Interviewer: The target is a STAS/SEC14 domain-containing protein from Alphaproteobacteria: MLSQLEIDTQDRLCIWRIGGETSLDALRVGYAQRFEHPDWAPDLMSMSVLTRLGLGAFTPDMAVQFADFVRQCDLDHGRTASRAAIVCGDEMARALLYYWEKKATQVLGRQERSFSTEADARQWLLTGKDSRVA

The starting antibody Fv, numbered sequentially along each chain: VH: QVQLVQSGAEVKKPGASVKVSCKAFGYTSTSFFLHWVRQAPGQGLEWVGWILFALGATRYAQKFQGRVTMTRDTSISTAYMELSRLRSDDTAVYYCARGSPQTDPRAFAYWGQGTMVTVSS VL: DIQMTQSPSSVSASVGDRVTIACQASQSINNHLNWYQQRPGKAPQLLIYKASTLQSGVPSRFSGSGSGTDFTLTINSLQPEDFATYYCQQIKDYPRTFGGGTKLEIK

The two are predicted to dock like this:
């Protein structure tokens, strides 16, 4: 699994780029590395950019376990950000991620939304305005 | 309050391995990084690496890559650092250390008492 | 690797003196610098993080300043418990690296 973390200190965004075959443990490790990043802060909004992410072995139960792990990490580190975005250009994967938006919002207590482009996700993260078709 | 307690001093011969333990008390976090830092007698501090305690993922300084292994046993809240193919210049006090979520998780607010490892013929 | 150079390597001072310890990084580390105090036979203790933020419980006579490559730890009105070795640490990049230390000795 390709996993790369970047913090945009000007826009105050935590950007996580994920690609290839994935597993629950790989996602957990990749997520948790933000807390070792020198620029991490609890109020950073999050963007997860999915690039050819292999979801074939990833089950709904694994998605719930990942959301629970994220929730516990955010509580442990005092995360206060209200929005997180998932960027995925693959139309089929985005359809599956639509159900994630609903479930993750319930589990994490913040808005989770998916977008086809980084530009649309960034606009929503910074402003709260959704430019995905009105 | 987090407290880190390490295993006792070790004397080893060159070529042997040593395994140092670090037990955490007061820990409740699932996403903390436990760091290892060493200090040769009369010398400064040198970062060895970290282990993400709950998941076992590790990162090592290049100089130790291939000789160091960090592991943990979550059932007893204990981390381990094993250094193989010991040389006399591995003689040092080995510390475990971690940050505090209340201040900065990357600044080492908590340190173990240290474990002296002596490598001599 | 980012090299951290401390100066002086040792300094002799009296109780009540003001002491300044310098730390220089081989490349910019922004404010990602920590300071530690180590008393003989003891583990290091965190004094300052993010270049200038005092750790909880650290006396106000300690202060840190700087950003980029040049950093300073200042101790005003030295006390007997301040005679120790001081280390800076950068956390901008891996491996995390420390300065060589500054030993503060009683005159």
């Amino acid at each position: 699994m390709l996993s790369q973390l970047e913090i945009d200190t000007q826009d105050r965004l935590c950007i996580w780029r994920i690609g290839g075959e994935t597993s629950l443990d790989a996602l957990r490790v990749g997520y948790a590395q933000r807390f070792e990043h020198p620029d991490w802060a609890p109020d950073l909004m999050s963007m997860s950019v999915l690039t050819r992410l292999g979801l074939g072995a990833f089950t709904p139960d694994m998605a719930v376990q990942f959301a629970d792990f994220v929730r516990q990490c955010d509580l442990d580190h005092g995360r206060t950000a209200s929005r997180a975005a998932i960027v995925c250009g693959d139309e089929m994967a985005r359809a599956l991620l639509y159900y994630w938006e609903k479930k993750a919002t319930q589990v994490l207590g913040r808005q989770e939304r998916s977008f086809s482009t980084e530009a649309d996700a960034r606009q929503w993260l910074l402003t709260g305005k959704d430019s995905r078709v009105a | 309050q987090v407290q880190l307690v390490q295993s006792g001093a070790e004397v080893k011969k060159p070529g042997a391995s040593v395994k140092v333990s670090c037990k955490a008390f007061g820990y409740t976090s699932t996403s903390f990084f436990l760091h290892w830092v060493r200090q040769a007698p009369g010398q400064g501090l040198e970062w060895v690496g970290w282990i993400l305690f709950a998941l076992g993922a590790t990162r090592y300084a290049q100089k130790f890559q291939g000789r160091v292994t960090m592991t943990r046993d979550t059932s007893i809240s204990t981390a381990y650092m094993e250094l193989s193919r010991l040389r006399s210049d591995d003689t040092a006090v080995y510390y475990c250390a971690r940050g505090s979520p209340q201040t900065d998780p990357r600044a080492f607010a908590y340190w173990g008492q240290g474990t002296m490892v002596t490598v001599s013929s | 690797d980012i090299q951290m150079t401390q100066s002086p390597s040792s300094v002799s001072a009296s109780v009540g003196d003001r002491v300044t310890i310098a730390c220089q990084a081989s490349q910019s580390i922004n404010n990602h610098l920590n300071w530690y105090q180590q008393r003989p036979g003891k583990a290091p203790q965190l004094l300052i993080y993010k270049a200038s933020t005092l750790q909880s419980g650290v006396p106000s006579r300690f202060s840190g300043s700087g950003s980029g490559t040049d950093f300073t730890l200042t101790i005003n009105s030295l006390q007997p418990e301040d005679f120790a070795t001081y280390y800076c640490q950068q956390i901008k990049d891996y491996p995390r690296t420390f300065g060589g230390g500054t030993k503060l000795e009683i005159k």

Designer: Every structure and outcome here is computed, and none is measured.

Interviewer: Light K92->T changes a CDR-L3 lysine that grazes target P38. How does this variant rank against the starting design?

Designer: Above it in predicted binding, so it becomes the running best. Threonine also only grazes P38, but neighbouring light I91 now packs against that proline. The benefit may come from how the loop settles.

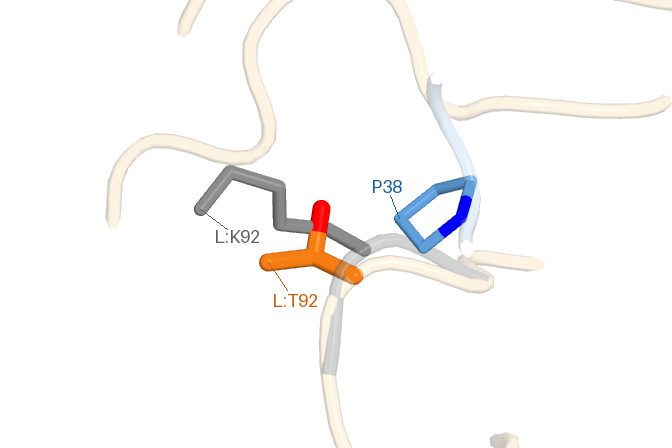
Light K92->T beside target P38, with the old side chain gray, the new one orange and the target blue. Throughout, dashed lines are the polar contacts of just the one model drawn; some don't hold up in repeat predictions, and the text doesn't count them.

Interviewer: Heavy S31, in CDR-H1, rests against target C73 and hydrogen-bonds to D76 and H77. Is binding lost with heavy S31->T?

Designer: No, a large gain is predicted, and the edit is kept. Threonine retains those partners, adds a backbone hydrogen bond with target D76 and reaches F69 and Q72. Its extra methyl probably fills space along the helix while the hydroxyl keeps bonding.

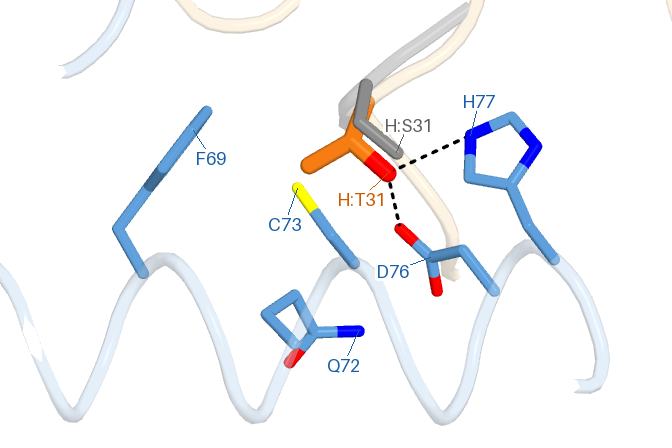
Heavy S31->T with target F69, Q72, C73, D76 and H77.

Interviewer: Light R96, in CDR-L3, forms a salt bridge with target E36 and hydrogen-bonds to its backbone. Does light R96->L impair binding?

Designer: Yes, modelled binding is impaired, so arginine stays. Leucine makes no stable contact with the target. Heavy R106 takes over both interactions with E36 but lets go of target H37, which appears to be poor compensation.

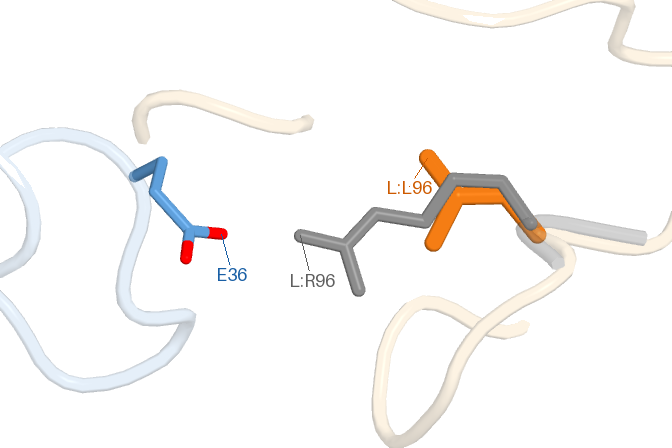
Light R96->L with target E36.

Interviewer: Heavy A57->V enlarges a CDR-H2 residue that lies against target V29. Where does that variant rank?

Designer: Below the running best in the predictions. Valine touches the same V29 and gains nothing. The contacts don't explain the decline, though a branched side chain may fit awkwardly here.

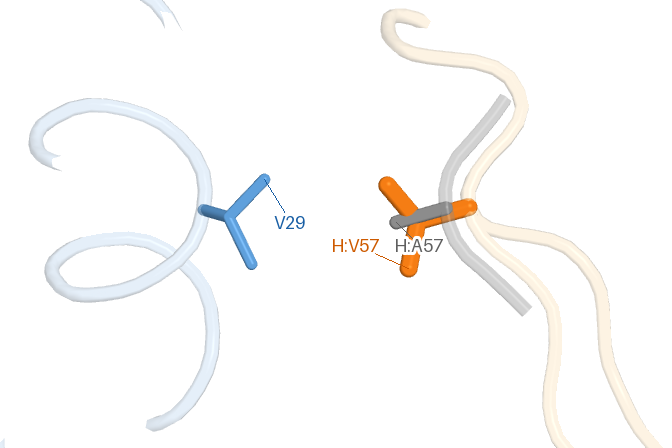
Heavy A57->V with target V29.

Interviewer: In the same loop, heavy L55 nestles against target R28, V29 and F69. Is binding lost with heavy L55->R?

Designer: Yes, predicted binding declines, and leucine stays. Arginine keeps that packing and forms a salt bridge with target D25, but it also brings a positive charge close to R28. Repulsion, or the cost of placing charge on a largely nonpolar patch, probably outweighs the bridge.

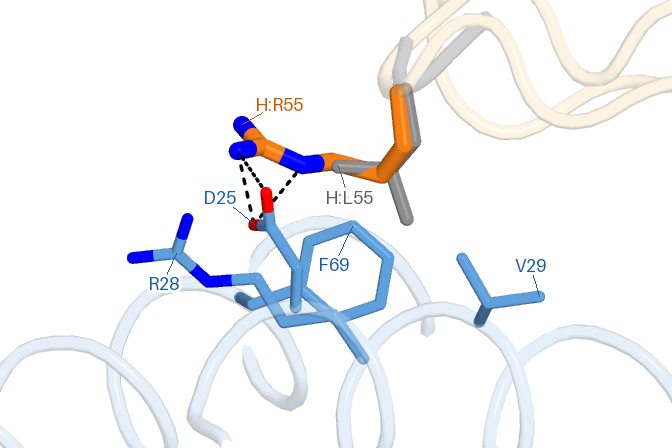
Heavy L55->R with target D25, R28, V29 and F69.

Interviewer: Light T92 has only a glancing contact with target P38. Does light T92->V impair binding?

Designer: Yes, it is expected to weaken binding, so threonine remains. Valine still skims P38, but light I91 loses its packing there, even as heavy F32 gains contact with target D76 and H77. Since valine and threonine are similar in shape, the hydroxyl may help position the loop.

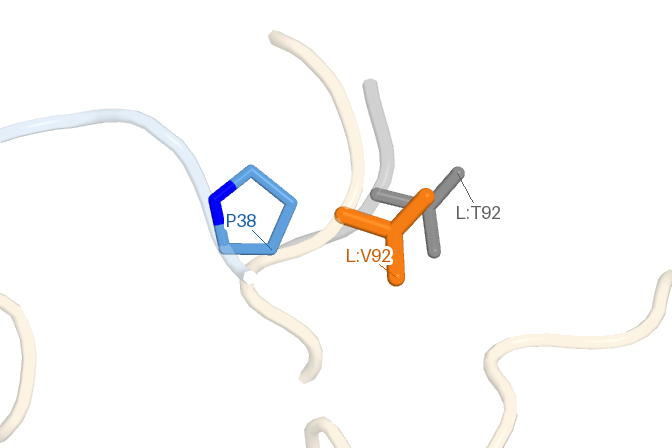
Light T92->V with target P38.

Interviewer: Heavy F33, in CDR-H1, covers target A32, F35 and E36. How does heavy F33->I compare with the running best?

Designer: Its computed binding falls far below. Of those partners, isoleucine keeps only E36. Heavy T31 also loses its hydrogen bonds to target H77, and heavy L55 leaves target F69. The flat ring may help seat both heavy loops in a way a branched side chain cannot.

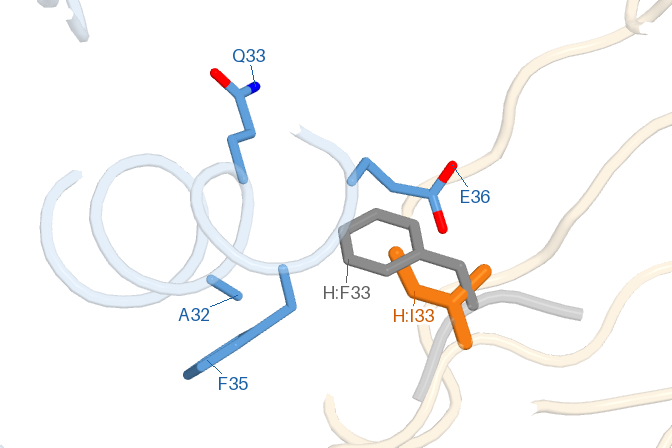
Heavy F33->I with target A32, Q33, F35 and E36.

Interviewer: Heavy P105, in CDR-H3, leans on target W40. Is binding lost with heavy P105->G?

Designer: No, predicted binding improves, and this variant becomes the running best. Glycine merely brushes target F35 and E36, while heavy F32 now packs against target D76 and H77. Removing the rigid proline may let the surrounding loops fit better.

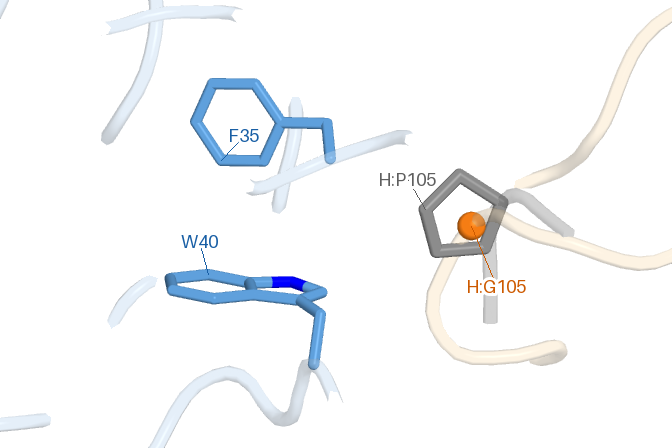
Heavy P105->G with target F35 and W40.

Interviewer: Light H32, in CDR-L1, sits against target P38 and D39 and hydrogen-bonds to the latter. Does light H32->F impair binding?

Designer: Yes, severely in the predictions, so histidine stays. Phenylalanine keeps the packing but cannot make the hydrogen bond. A new salt bridge from light K50 to target D39 doesn't rescue it, which suggests that the aspartate needs a polar partner at this particular spot.

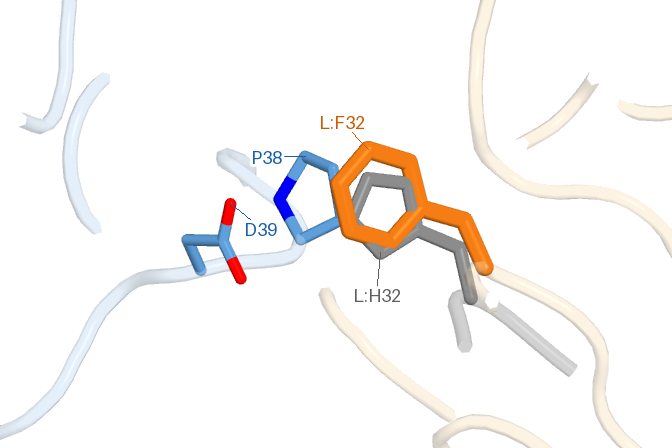
Light H32->F with target P38 and D39.

Interviewer: Heavy R106, in CDR-H3, packs against target P38 and hydrogen-bonds to the backbone of P38 and W40. Where does heavy R106->M rank?

Designer: About level with the running best in predicted binding, and it isn't adopted. Methionine loses the hydrogen bonds but still covers P38, and heavy D104 picks up target F35. Packing may matter more than charge at this position.

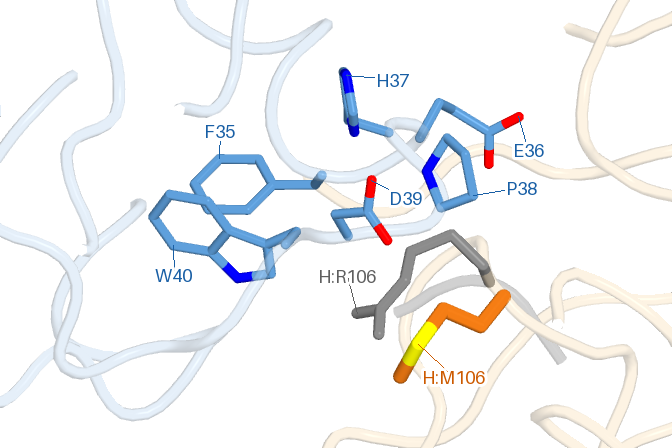
Heavy R106->M with the target stretch from F35 to W40.

Interviewer: Heavy S29, in CDR-H1, touches target D76 and hydrogen-bonds to it. Is binding lost with heavy S29->D?

Designer: No, it's roughly preserved in the model, though serine stays. Aspartate touches D76 without the hydrogen bond, and heavy R106 loses its bond to the backbone of target W40. Neighbouring acids might be expected to repel, and the contacts don't explain the tolerance.

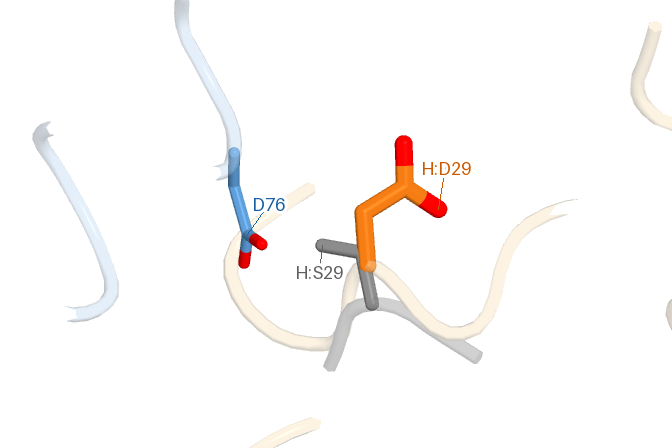
Heavy S29->D with target D76.

Interviewer: Heavy T31 currently packs against target F69 and C73 and hydrogen-bonds to D76 and H77. Does the reversal, heavy T31->S, impair binding?

Designer: Yes, computed binding is weaker. Serine still bonds to D76 and H77, but the packing and backbone hydrogen bonds disappear. New contacts from heavy Y27 to target D76 and heavy L52 to target V29 don't make up the difference. That supports a role for threonine's methyl.

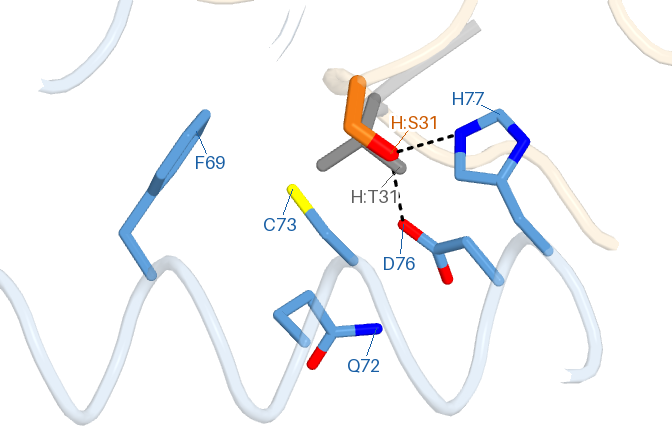
Heavy T31->S with target F69, Q72, C73, D76 and H77.

Interviewer: Starting from that same threonine, with its packing and hydrogen bonds, how does heavy T31->L rank?

Designer: Far below the running best in predicted binding, so threonine is retained. Leucine lies against target F69, Q72 and C73 but makes none of the hydrogen bonds, and heavy F32 comes away from target D76 and H77. Taken with serine, this suggests the site needs both a hydroxyl and compact nonpolar bulk.

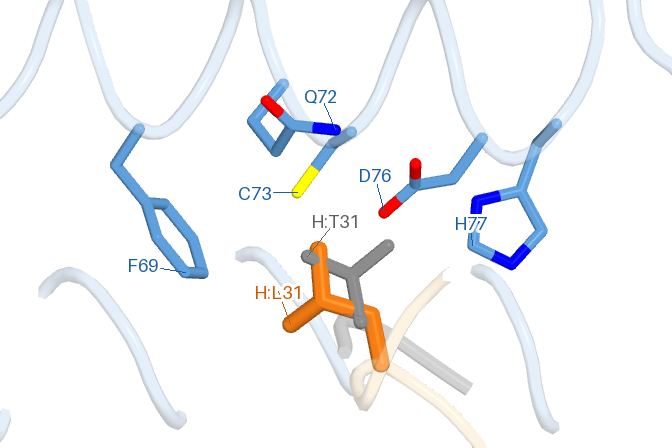
Heavy T31->L with target F69, Q72, C73, D76 and H77.

Interviewer: Heavy F33 now rests on target A32 and E36. Is binding lost with heavy F33->H?

Designer: No, it's predicted to hold about steady, and the running best is unchanged. Histidine keeps both contacts, while heavy P101 meets target H77 and heavy D104 meets target F35. Given how isoleucine fares, a flat ring seems more important here than hydrophobicity alone.

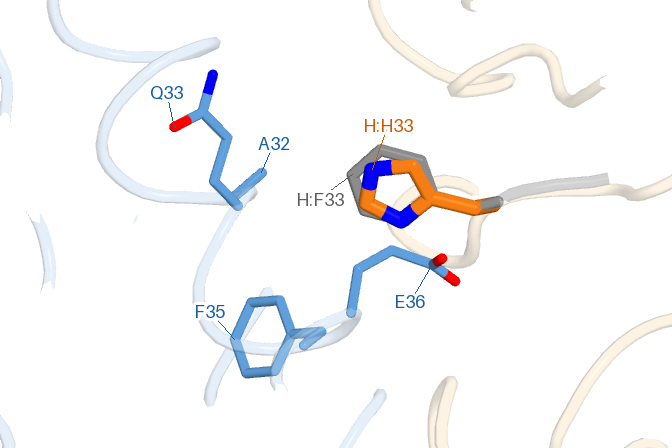
Heavy F33->H with target A32, Q33, F35 and E36.

Interviewer: Light Y94, in CDR-L3, hydrogen-bonds to target E36. Does light Y94->D impair binding?

Designer: No, modelled binding is left essentially intact, though the edit isn't carried forward. Aspartate has no lasting target contact, while heavy F33 gains target Q33 and heavy D104 gains target F35. The tyrosine's bond may be dispensable because light R96 and heavy H35 also engage E36.

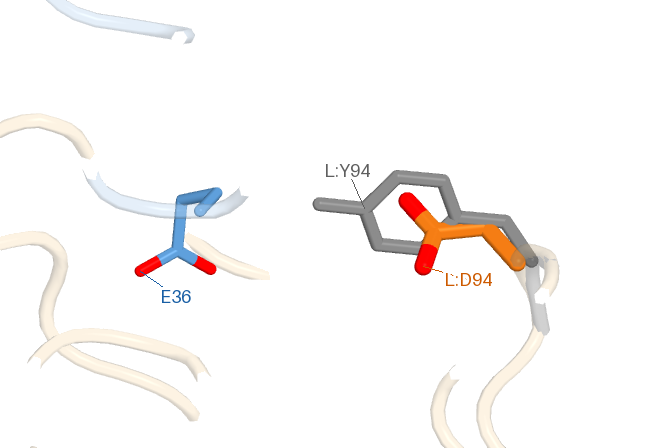
Light Y94->D with target E36.

Interviewer: Heavy W50, in CDR-H2, only just reaches target Q33 and E36. Where does the heavy W50->Y variant stand?

Designer: Roughly level with the running best in the predictions, so tryptophan stays. Tyrosine hydrogen-bonds to Q33 and packs against E36. Heavy F33 also gains target Q33, and heavy P101 gains target H77. Why these additions bring no clear benefit isn't evident from the contacts.

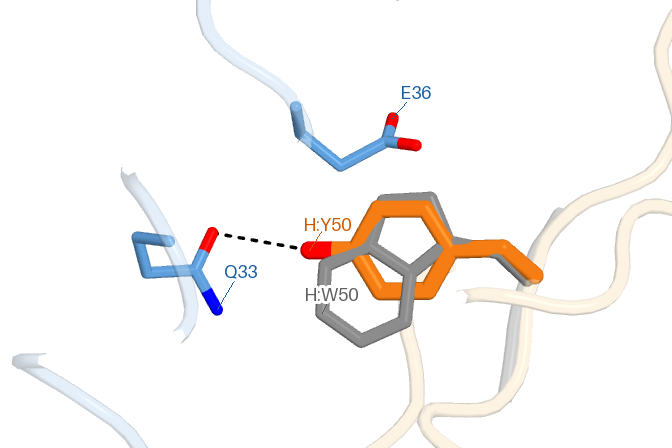
Heavy W50->Y with target Q33 and E36.

Interviewer: Heavy A57 sets its methyl against target V29. Is binding lost with heavy A57->G?

Designer: Yes, predicted binding declines sharply, and alanine stays. Glycine has no steady hold on the target, although heavy F33 gains target Q33. Losing the methyl probably removes useful packing and may loosen the loop. Since valine also falls short, alanine seems to be about the size this spot accommodates.

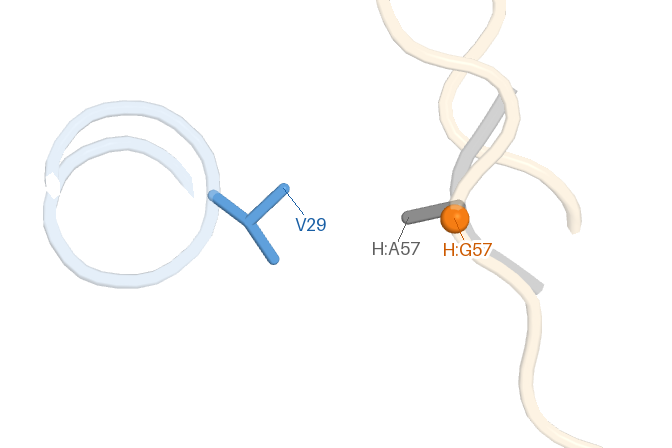
Heavy A57->G with target V29.

Interviewer: Which design is best overall?

Designer: The one carrying light K92->T, heavy S31->T and heavy P105->G. It is predicted to bind far better than the start, and its interface is modelled with confidence.

Its sequence: VH: QVQLVQSGAEVKKPGASVKVSCKAFGYTSTTFFLHWVRQAPGQGLEWVGWILFALGATRYAQKFQGRVTMTRDTSISTAYMELSRLRSDDTAVYYCARGSPQTDGRAFAYWGQGTMVTVSS VL: DIQMTQSPSSVSASVGDRVTIACQASQSINNHLNWYQQRPGKAPQLLIYKASTLQSGVPSRFSGSGSGTDFTLTINSLQPEDFATYYCQQITDYPRTFGGGTKLEIK

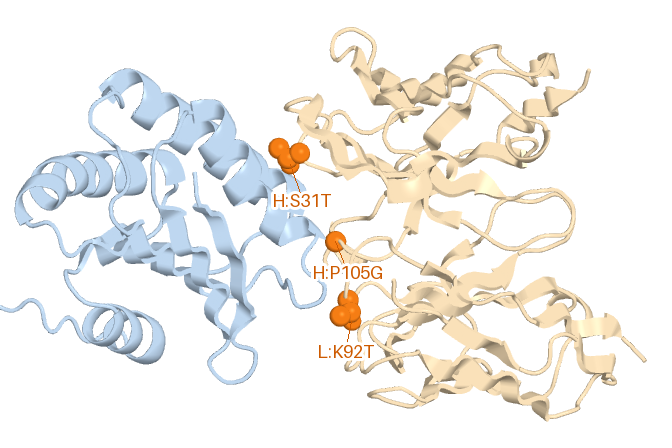
The final complex, with the target pale blue, the binder pale orange and the side chains that differ from the start as orange spheres.

Interviewer: What does this target want from a binder?

Designer: Along the target helix from F69 to H77, the predictions favor threonine at heavy 31, which combines packing with hydrogen bonds. Around target V29, they favor nonpolar side chains of fitting size: leucine at heavy 55 and alanine at heavy 57. Over target A32 and E36, they favor a flat ring at heavy 33, either phenylalanine or histidine.

The target's acids E36 and D39 appear to want polar partners, particularly light R96 for the first and light H32 for the second. Threonine at light 92 and glycine at heavy 105 are favored despite little direct contact, perhaps because they help other residues settle. Heavy 29, 50 and 106 and light 94 each tolerate the one replacement tried.

The predictions argue against making light 32, light 92, light 96 or heavy 31 purely nonpolar, trading the heavy 33 ring for a branched side chain, putting positive charge at heavy 55 beside target R28, and either shrinking or enlarging heavy A57.